The starting design is a 92-residue minibinder, modelled with three of its helices and a long loop against the sulfur relay protein TusC/DsrF from Halotalea alkalilenta.

Target: MPDTPVSLLIVVRHAPHGTSWLREALDLALVGATFGCEVALHFCDEGVMALVEGQGAGALGQKGTAPTLDVLALYDIERLYVDEASLSERGLDTEALAHEVEFAELAELVREYDRVFTF

Starting binder: RWERELRFAELAREAEGEVDEEEVERALARAARAYLRALAEGEADPYDVYVRDGGMVYLLYAYRESRDEYLRTGDERSLRLARAFFRRLIAR

The predicted pose of the binder on its target:
């Protein structure tokens, strides 16, 4: 029983631009997946902007500030959750997003994971 | 650029050799003191990163410092330290 993969929930609440928050969250997610963890991400508050088309890395890869979420699929990280209220407060719905996500309440979701890191 | 981060994860997983546990503990103690100093000087905020198990914040910062040292210098010992800290972050 204790030999199941460790599950990681990476919570993204800071905006993708102007800081290294998203980069650090994605680094942790990718290394976790590489080491065999079951990894999920939850986006809330300003972090939902990472899901909006055009908010990630620019066209030529020399952006410096906001990495692209497309890399997650390369590591088989497919569990992406979003806070519905955070989208509604910004006038967004899932149709505005560049990535497939599932609504989840963070308070309920955190109970399902062995480790929770919030960025 | 993400290429460095992708390469880092694979290199850390595949790295040969281990770091002595006493060296890991000393490096962790140094990282913890550096983090506490940064907090006292207003260069870090305890709410910038929340970790449900509060003791793990020091492991996270130690991991990040070792990762960044490796990315800057190529020092294989730093890569092994980063891996050791990460393994502790995910240990049951």
């Amino acid at each position: 029983m204790p030999d199941t993969p460790v599950s990681l929930l990476i919570v993204v609440r800071h905006a993708p631009h102007g800081t290294s928050w998203l980069r650090e969250a994605l680094d942790l997610a990718l290394v976790g997946a590489t080491f065999g963890c079951e990894v999920a991400l939850h986006f809330c508050d300003e972090g939902v902007m990472a899901l909006v088309e055009g908010q990630g890395a620019g066209a030529l890869g020399q952006k410096g500030t906001a990495p692209t979420l497309d890399v997650l699929a390369l590591y088989d990280i497919e569990r992406l959750y979003v806070d519905e209220a955070s989208l509604s407060e910004r006038g967004l719905d899932t149709e505005a997003l560049a990535h497939e996500v599932e609504f989840a309440e963070l308070a309920e979701l955190v109970r399902e994971y062995d480790r929770v890191f919030t960025f | 650029r993400w290429e460095r981060e992708l390469r880092f994860a694979e290199l850390a997983r595949e790295a040969e050799g281990e770091v002595d546990e006493e060296e890991v503990e000393r490096a962790l103690a140094r990282a913890a003191r550096a983090y506490l100093r940064a907090l006292a000087e207003g260069e870090a905020d305890p709410y910038d990163v929340y970790v449900r198990d509060g003791g793990m914040v020091y492991l996270l910062y130690a991991y990040r410092e070792s990762r960044d040292e490796y990315l800057r210098t190529g020092d294989e010992r730093s890569l092994r330290l980063a891996r050791a800290f990460f393994r502790r972050l995910i240990a049951r």

The binder's first and fourth helices meet a largely nonpolar target surface around V31 and F35, while its third helix offers arginines to the target's E24 and D27. The binder loop around Y50 runs along the target's final strand, R115 to F119, and the binder's tail lies near the target's N-terminus. All structures and binding outcomes here are computational estimates, and none has been measured.

The first mutant combines R13S, R67A and R92V. In the binder, R13 rests against the target's T34 and F35, and R67 forms salt bridges with its E24 and D27. R92 hydrogen-bonds to the target backbone at T4 and P5, touches V6 and pairs with D114. Predicted affinity falls. Serine keeps only F35, alanine loses touch with the target, and valine merely leans on D114. Losing these long, charged side chains probably costs polar contacts, though their shares cannot be separated.

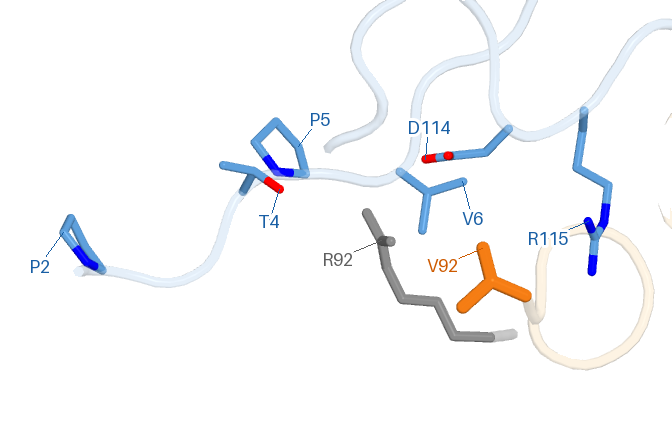
R92V beside target P2, T4, P5, V6, D114 and R115, with the old side chain gray, the new one orange and target residues blue. Each close-up shows one of several predicted models, with close polar atoms joined by dashes; only those that persist from model to model count as bonds in the text.

L6P replaces a binder loop leucine that lies against the target's V71 and Y75. The computed ranking is about the same, so the starting design remains the running best. Proline makes no lasting contact, but the binder's E10 gains a hydrogen bond to target Y75, which may compensate.

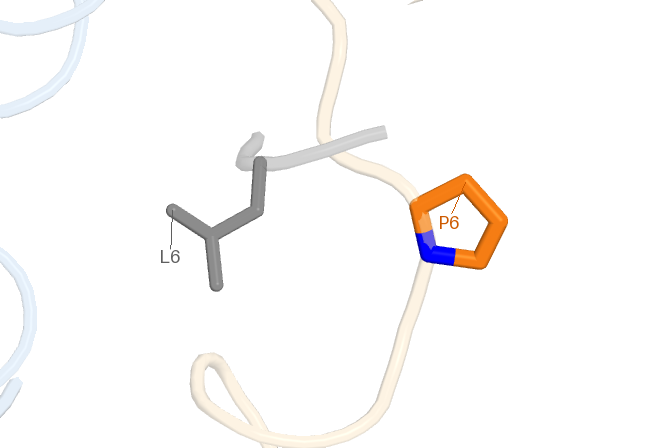
L6P, with the old binder laid onto the new pose and no target residue close enough to draw.

Next come A9R, R52N and R92I. The binder's A9 sits against target V31 and T34, R52 hydrogen-bonds to the target backbone at V110, Y113 and D114, and R92 holds the target's N-terminal segment. This mutant underperforms in silico. The new arginine reaches target D27, the asparagine bonds to the backbone of D114 and V116, and the isoleucine touches V6 and D114. These gains apparently fail to repay the polar contacts surrendered with the two original arginines.

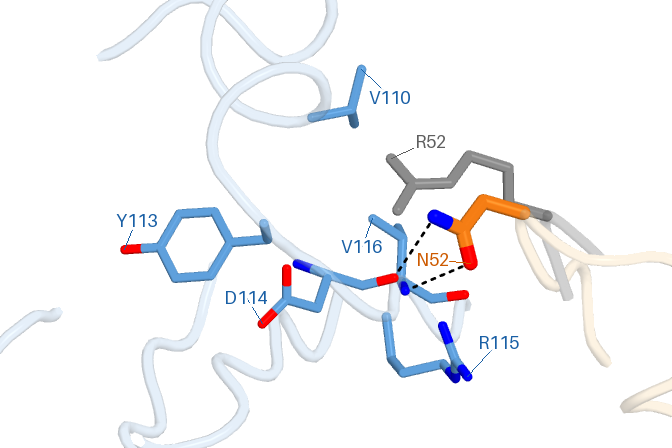
R52N with target V110, Y113, D114, R115 and V116.

D48K, V49L and L60T alter binder residues that touch the target's W21, F119 and L28, respectively. The mutant is predicted to bind more weakly. Lysine stays against W21, but leucine only grazes that residue and threonine only grazes F117. The binder's R52 also loses backbone bonds to the target. Looser nonpolar contact is a plausible cause, as is placing a positive charge near the target's R13.

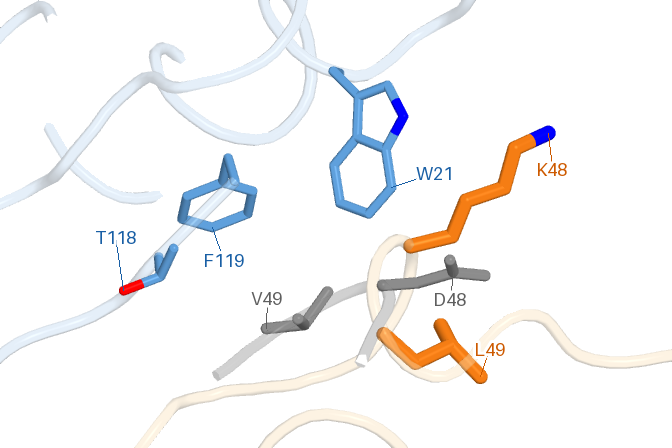
D48K and V49L with target W21, T118 and F119.

L89W, A91R and R92Q rework the binder's C-terminus. L89 lies against target F117, both L89 and A91 hydrogen-bond through their backbones to target R115, and R92 reaches target T4, P5 and D114. Predicted affinity falls sharply, and the model cannot place the binder reliably. Tryptophan may be too large beside F117, or the new arginine may repel R115, but neither is tested alone.

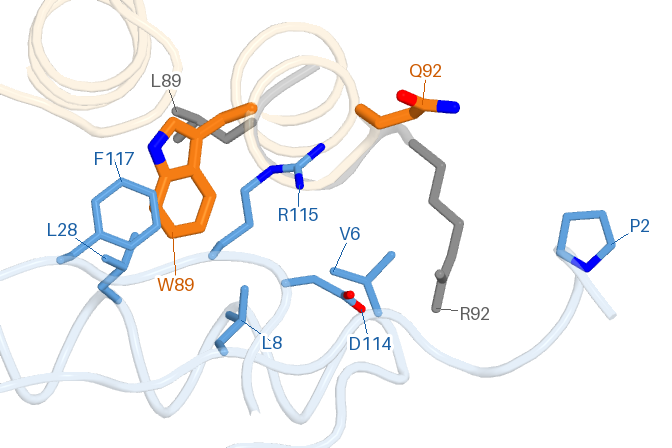
R92Q and L89W laid onto the earlier pose, with target P2, V6, L8, L28, D114, R115 and F117.

A15V enlarges a binder loop residue that has no regular contact with the target. It outperforms the starting design in silico and becomes the running best. Valine makes no contact either. Elsewhere, the binder's D48 gains a salt bridge to target R13, but that also appeared with L6P to no benefit. The contacts do not explain the gain, which may come from steadying the binder's own shape.

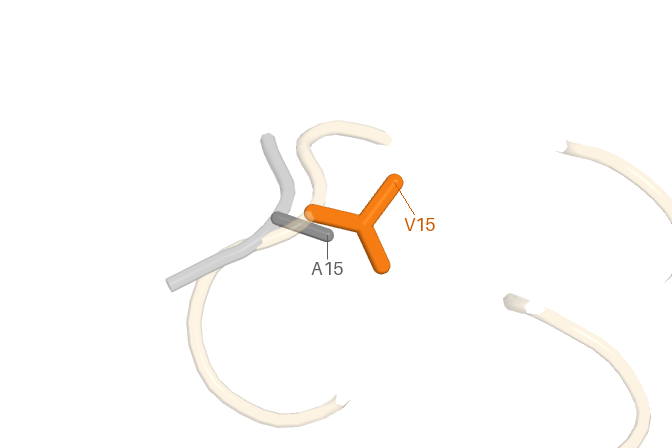
A15V, with no target residue close enough to draw.

R1S changes the binder's first residue, also clear of the target. Predicted affinity holds level, and the edit is not kept. Serine remains out of contact, and the bridge from binder D48 to target R13 disappears without evident cost.

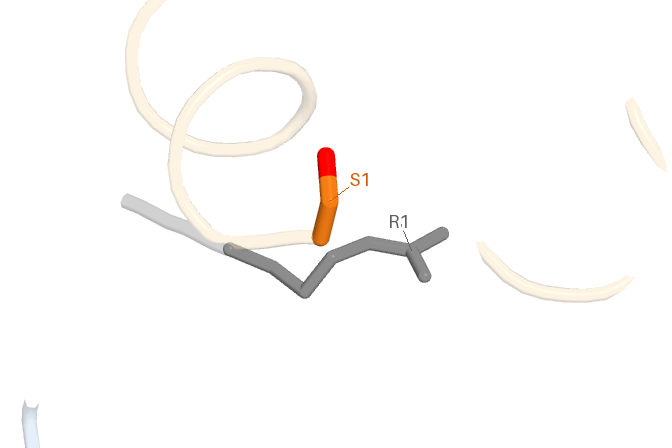
R1S, with no target residue near enough to show.

Another mutant carries E5A, V49I and F86R. The binder's E5 pairs with target R23, V49 now lies against target F117, and F86 nestles among target L28, V31, G32 and F35. It ranks far lower computationally, with no dependable binding pose. Forcing a charge into the nonpolar hollow that held the phenylalanine is the likeliest problem, although the other edits may contribute.

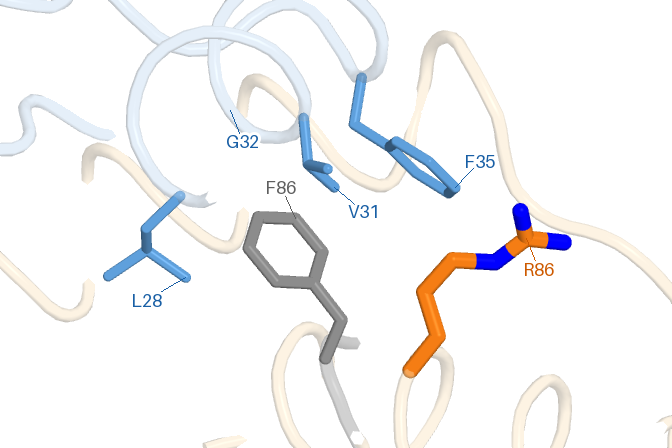
F86R laid onto the earlier pose, with target L28, V31, G32 and F35.

V49W, R67K and F86W change the binder's contacts with target F117, target D27 and that same hollow, respectively. Much weaker binding is predicted. The binder's W49 leaves F117 for the target's W21, while K67 preserves the salt bridge to D27. W86 keeps the phenylalanine's neighbors and adds target L8. Extra contact evidently need not mean a better fit, and either tryptophan could be too bulky for its site.

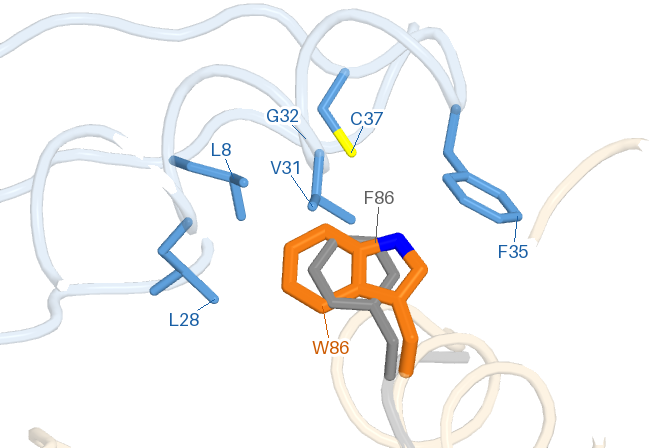
F86W among target L8, L28, V31, G32, F35 and C37.

E10D shortens an acid on the binder's first helix that only brushes target T34 and Y75. The mutant performs about equally in silico and is set aside. Aspartate hydrogen-bonds to Y75, while binder D48 loses its bridge to target R13. These changes may cancel, or both may matter little.

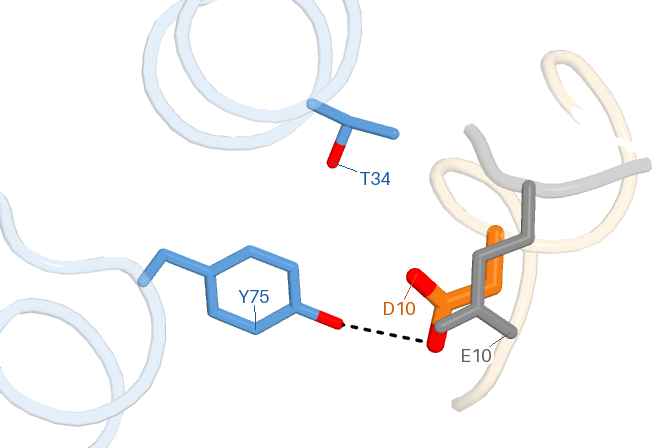
E10D with target T34 and Y75.

R1S returns alongside D45E and D48E. The binder's R1 is away from the interface, D45 skims target W21, and D48 pairs with target R13 while bonding through its backbone to T118. Predicted affinity rises, and all three edits enter the running best. E45 lightly touches target H14 and W21, and E48 keeps the salt bridge and forms a backbone-to-backbone bond with T118. Since R1S alone was neutral, the longer acids probably account for the gain, perhaps by reaching their partners more comfortably.

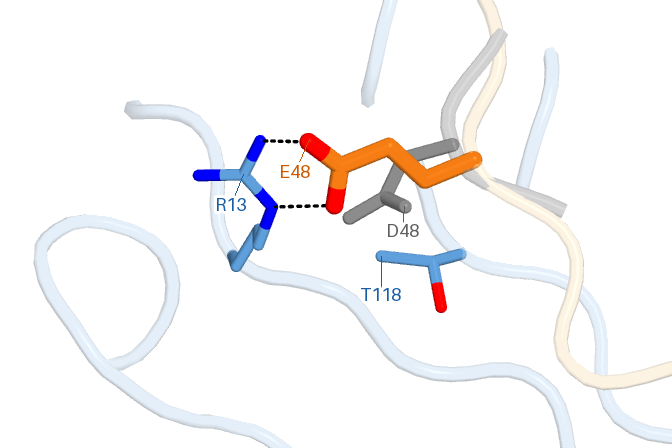
D48E with target R13 and T118.

R92N replaces the binder's terminal arginine, which still bonds to the target backbone at T4 and P5 and touches V6. The mutant ranks lower in the predictions. Asparagine bonds to target R115 instead, and the binder's Y63 loses contact with target L28. This isolated edit suggests that arginine's reach or charge is useful here, consistent with the earlier mutants that replaced it.

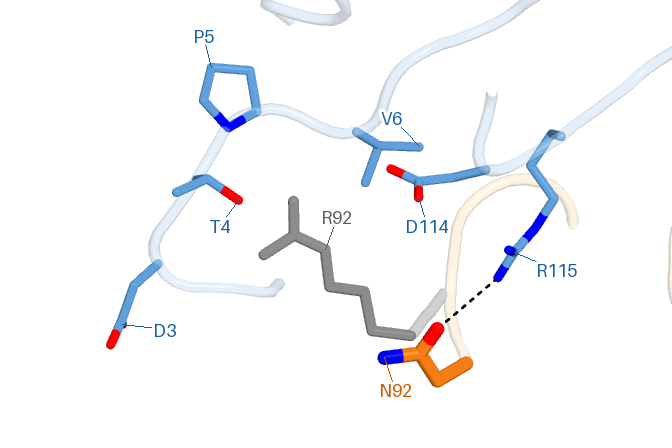
R92N with target D3, T4, P5, V6, D114 and R115.

L6P is then paired with A12V. The binder's L6 by now only grazes target Y75, and A12 sits against target F35. The pair is predicted to bind more tightly and is carried into the running best. Proline again makes no steady contact, while valine meets target V31. Nearby, binder R7 settles against target Y75, and binder A9 gains contact with L30 and a backbone bond to T34. The larger nonpolar side chain may seat the first helix better. L6P was neutral on the starting design, which points toward A12V, but the two could be cooperating.

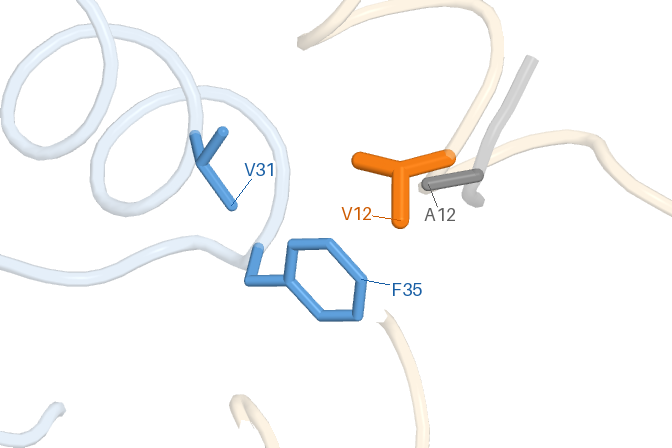
A12V with target V31 and F35.

I90E changes a residue in the binder's fourth helix that rests against target V6 and C37. Predicted affinity drops steeply, and no trustworthy pose emerges. As the only edit, it carries the whole effect. Glutamate would probably have to shed water in this nonpolar site without finding a suitable partner.

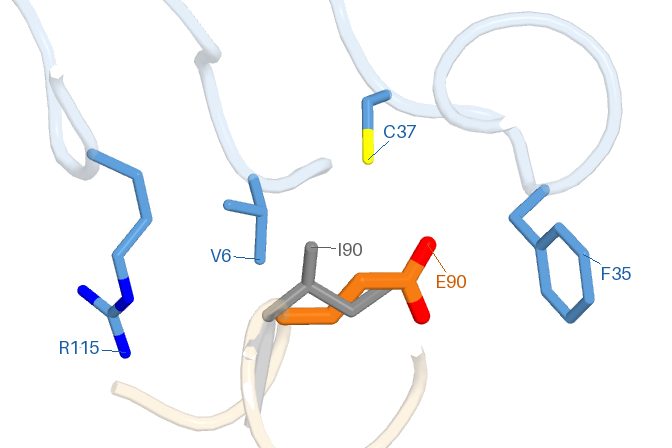
I90E laid onto the earlier pose, with target V6, F35, C37 and R115.

R13Q, R64I and F86L come together. The binder's R13 lies across target T34 and F35 and bonds to T34's backbone, R64 pairs with target E24, and F86 fills its hollow. The mutant underperforms badly in silico. The pose shifts, with glutamine touching only T34, isoleucine unable to form a salt bridge, and leucine reaching only V31 and F35. Binder E10 also loses target Y75. An underfilled hollow and missing polar bonds could both contribute.

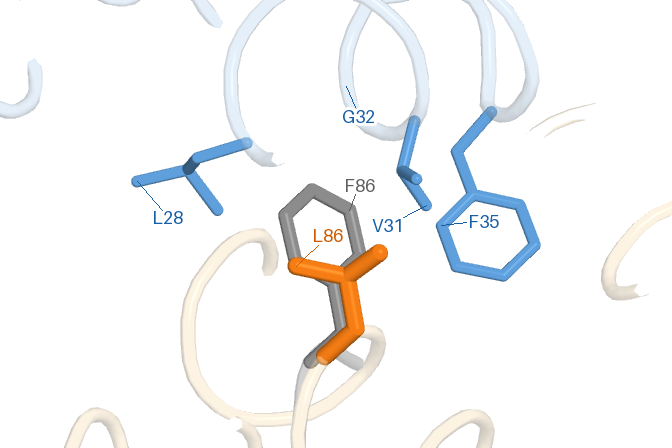
F86L with target L28, V31, G32 and F35.

V49T, R64Q and L89F alter the two binder residues against target F117 and the arginine paired with target E24. Binding is predicted to be far weaker, and the binder's placement becomes uncertain. Added polarity at 49, lost charge at 64 and extra bulk at 89 are all plausible causes, and this mutant cannot distinguish them.

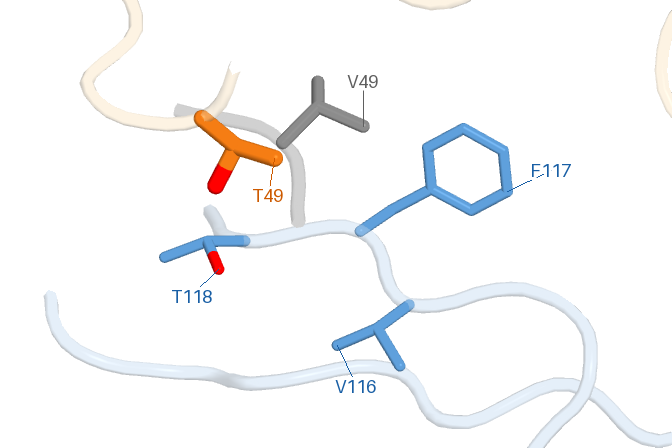
V49T laid onto the earlier pose, with target V116, F117 and T118.

R7E, F8K and R92F edit both ends of the binder. R7 lies against target V71 and Y75, F8 covers target V31, and R92 now just brushes target R115. The computed ranking falls a long way, with no convincing arrangement of the complex. Lysine against nonpolar V31 looks like a poor match, though the charge reversal at 7 and the arginine lost at 92 may also matter.

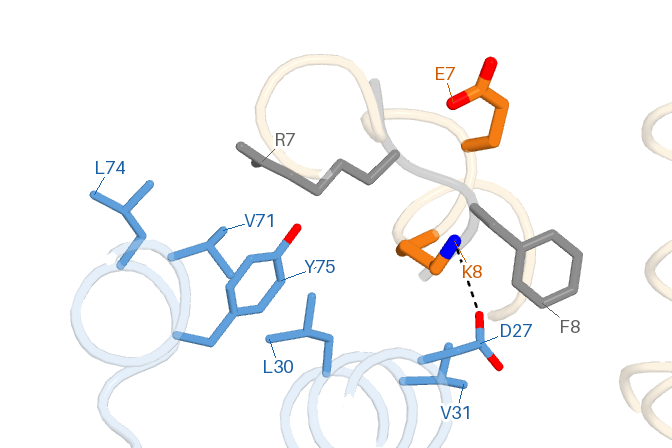
F8K and R7E laid onto the earlier pose, with target D27, L30, V31, V71, L74 and Y75.

The best design overall carries R1S, L6P, A12V, A15V, D45E and D48E. It ranks far higher in silico than the start, and its interface is modelled with confidence.

Final binder: SWEREPRFAELVREVEGEVDEEEVERALARAARAYLRALAEGEAEPYEVYVRDGGMVYLLYAYRESRDEYLRTGDERSLRLARAFFRRLIAR

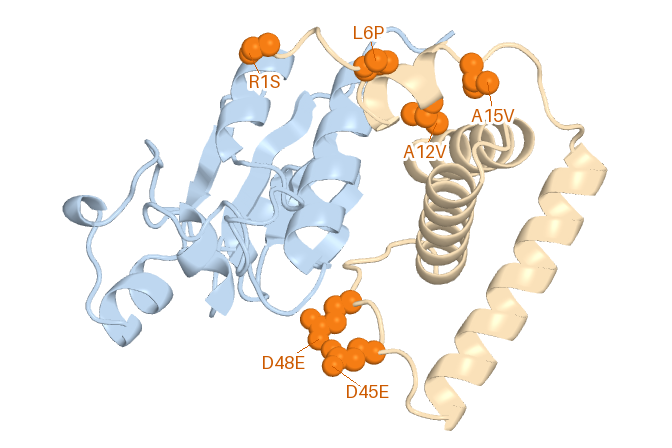
The whole final complex, with the target pale blue, the binder pale orange and the side chains that differ from the start as orange spheres.

The predictions favor close-fitting nonpolar side chains over the target's L28, V31, G32 and F35, supplied by binder F8, V12 and F86. Every mutant that replaces F86 with something charged, larger or smaller fares much worse, though always with other edits present. The clearest preference is at binder position 90, where isoleucine suits target V6 and C37 and glutamate does not. Against target F117, the models favor keeping binder V49 and L89.

Around that core, the favored design makes backbone hydrogen bonds to target R115, V116 and T118, and has glutamates at binder positions 45 and 48, near target W21 and R13. It keeps binder R64 and R67 opposite target E24 and D27, and binder R13 over target T34 and F35. Binder R92 also seems worth retaining, although its contacts fade in the final model. The predictions argue against putting charge on the nonpolar patches, adding bulk beside target F117, or trading the interface arginines for shorter side chains.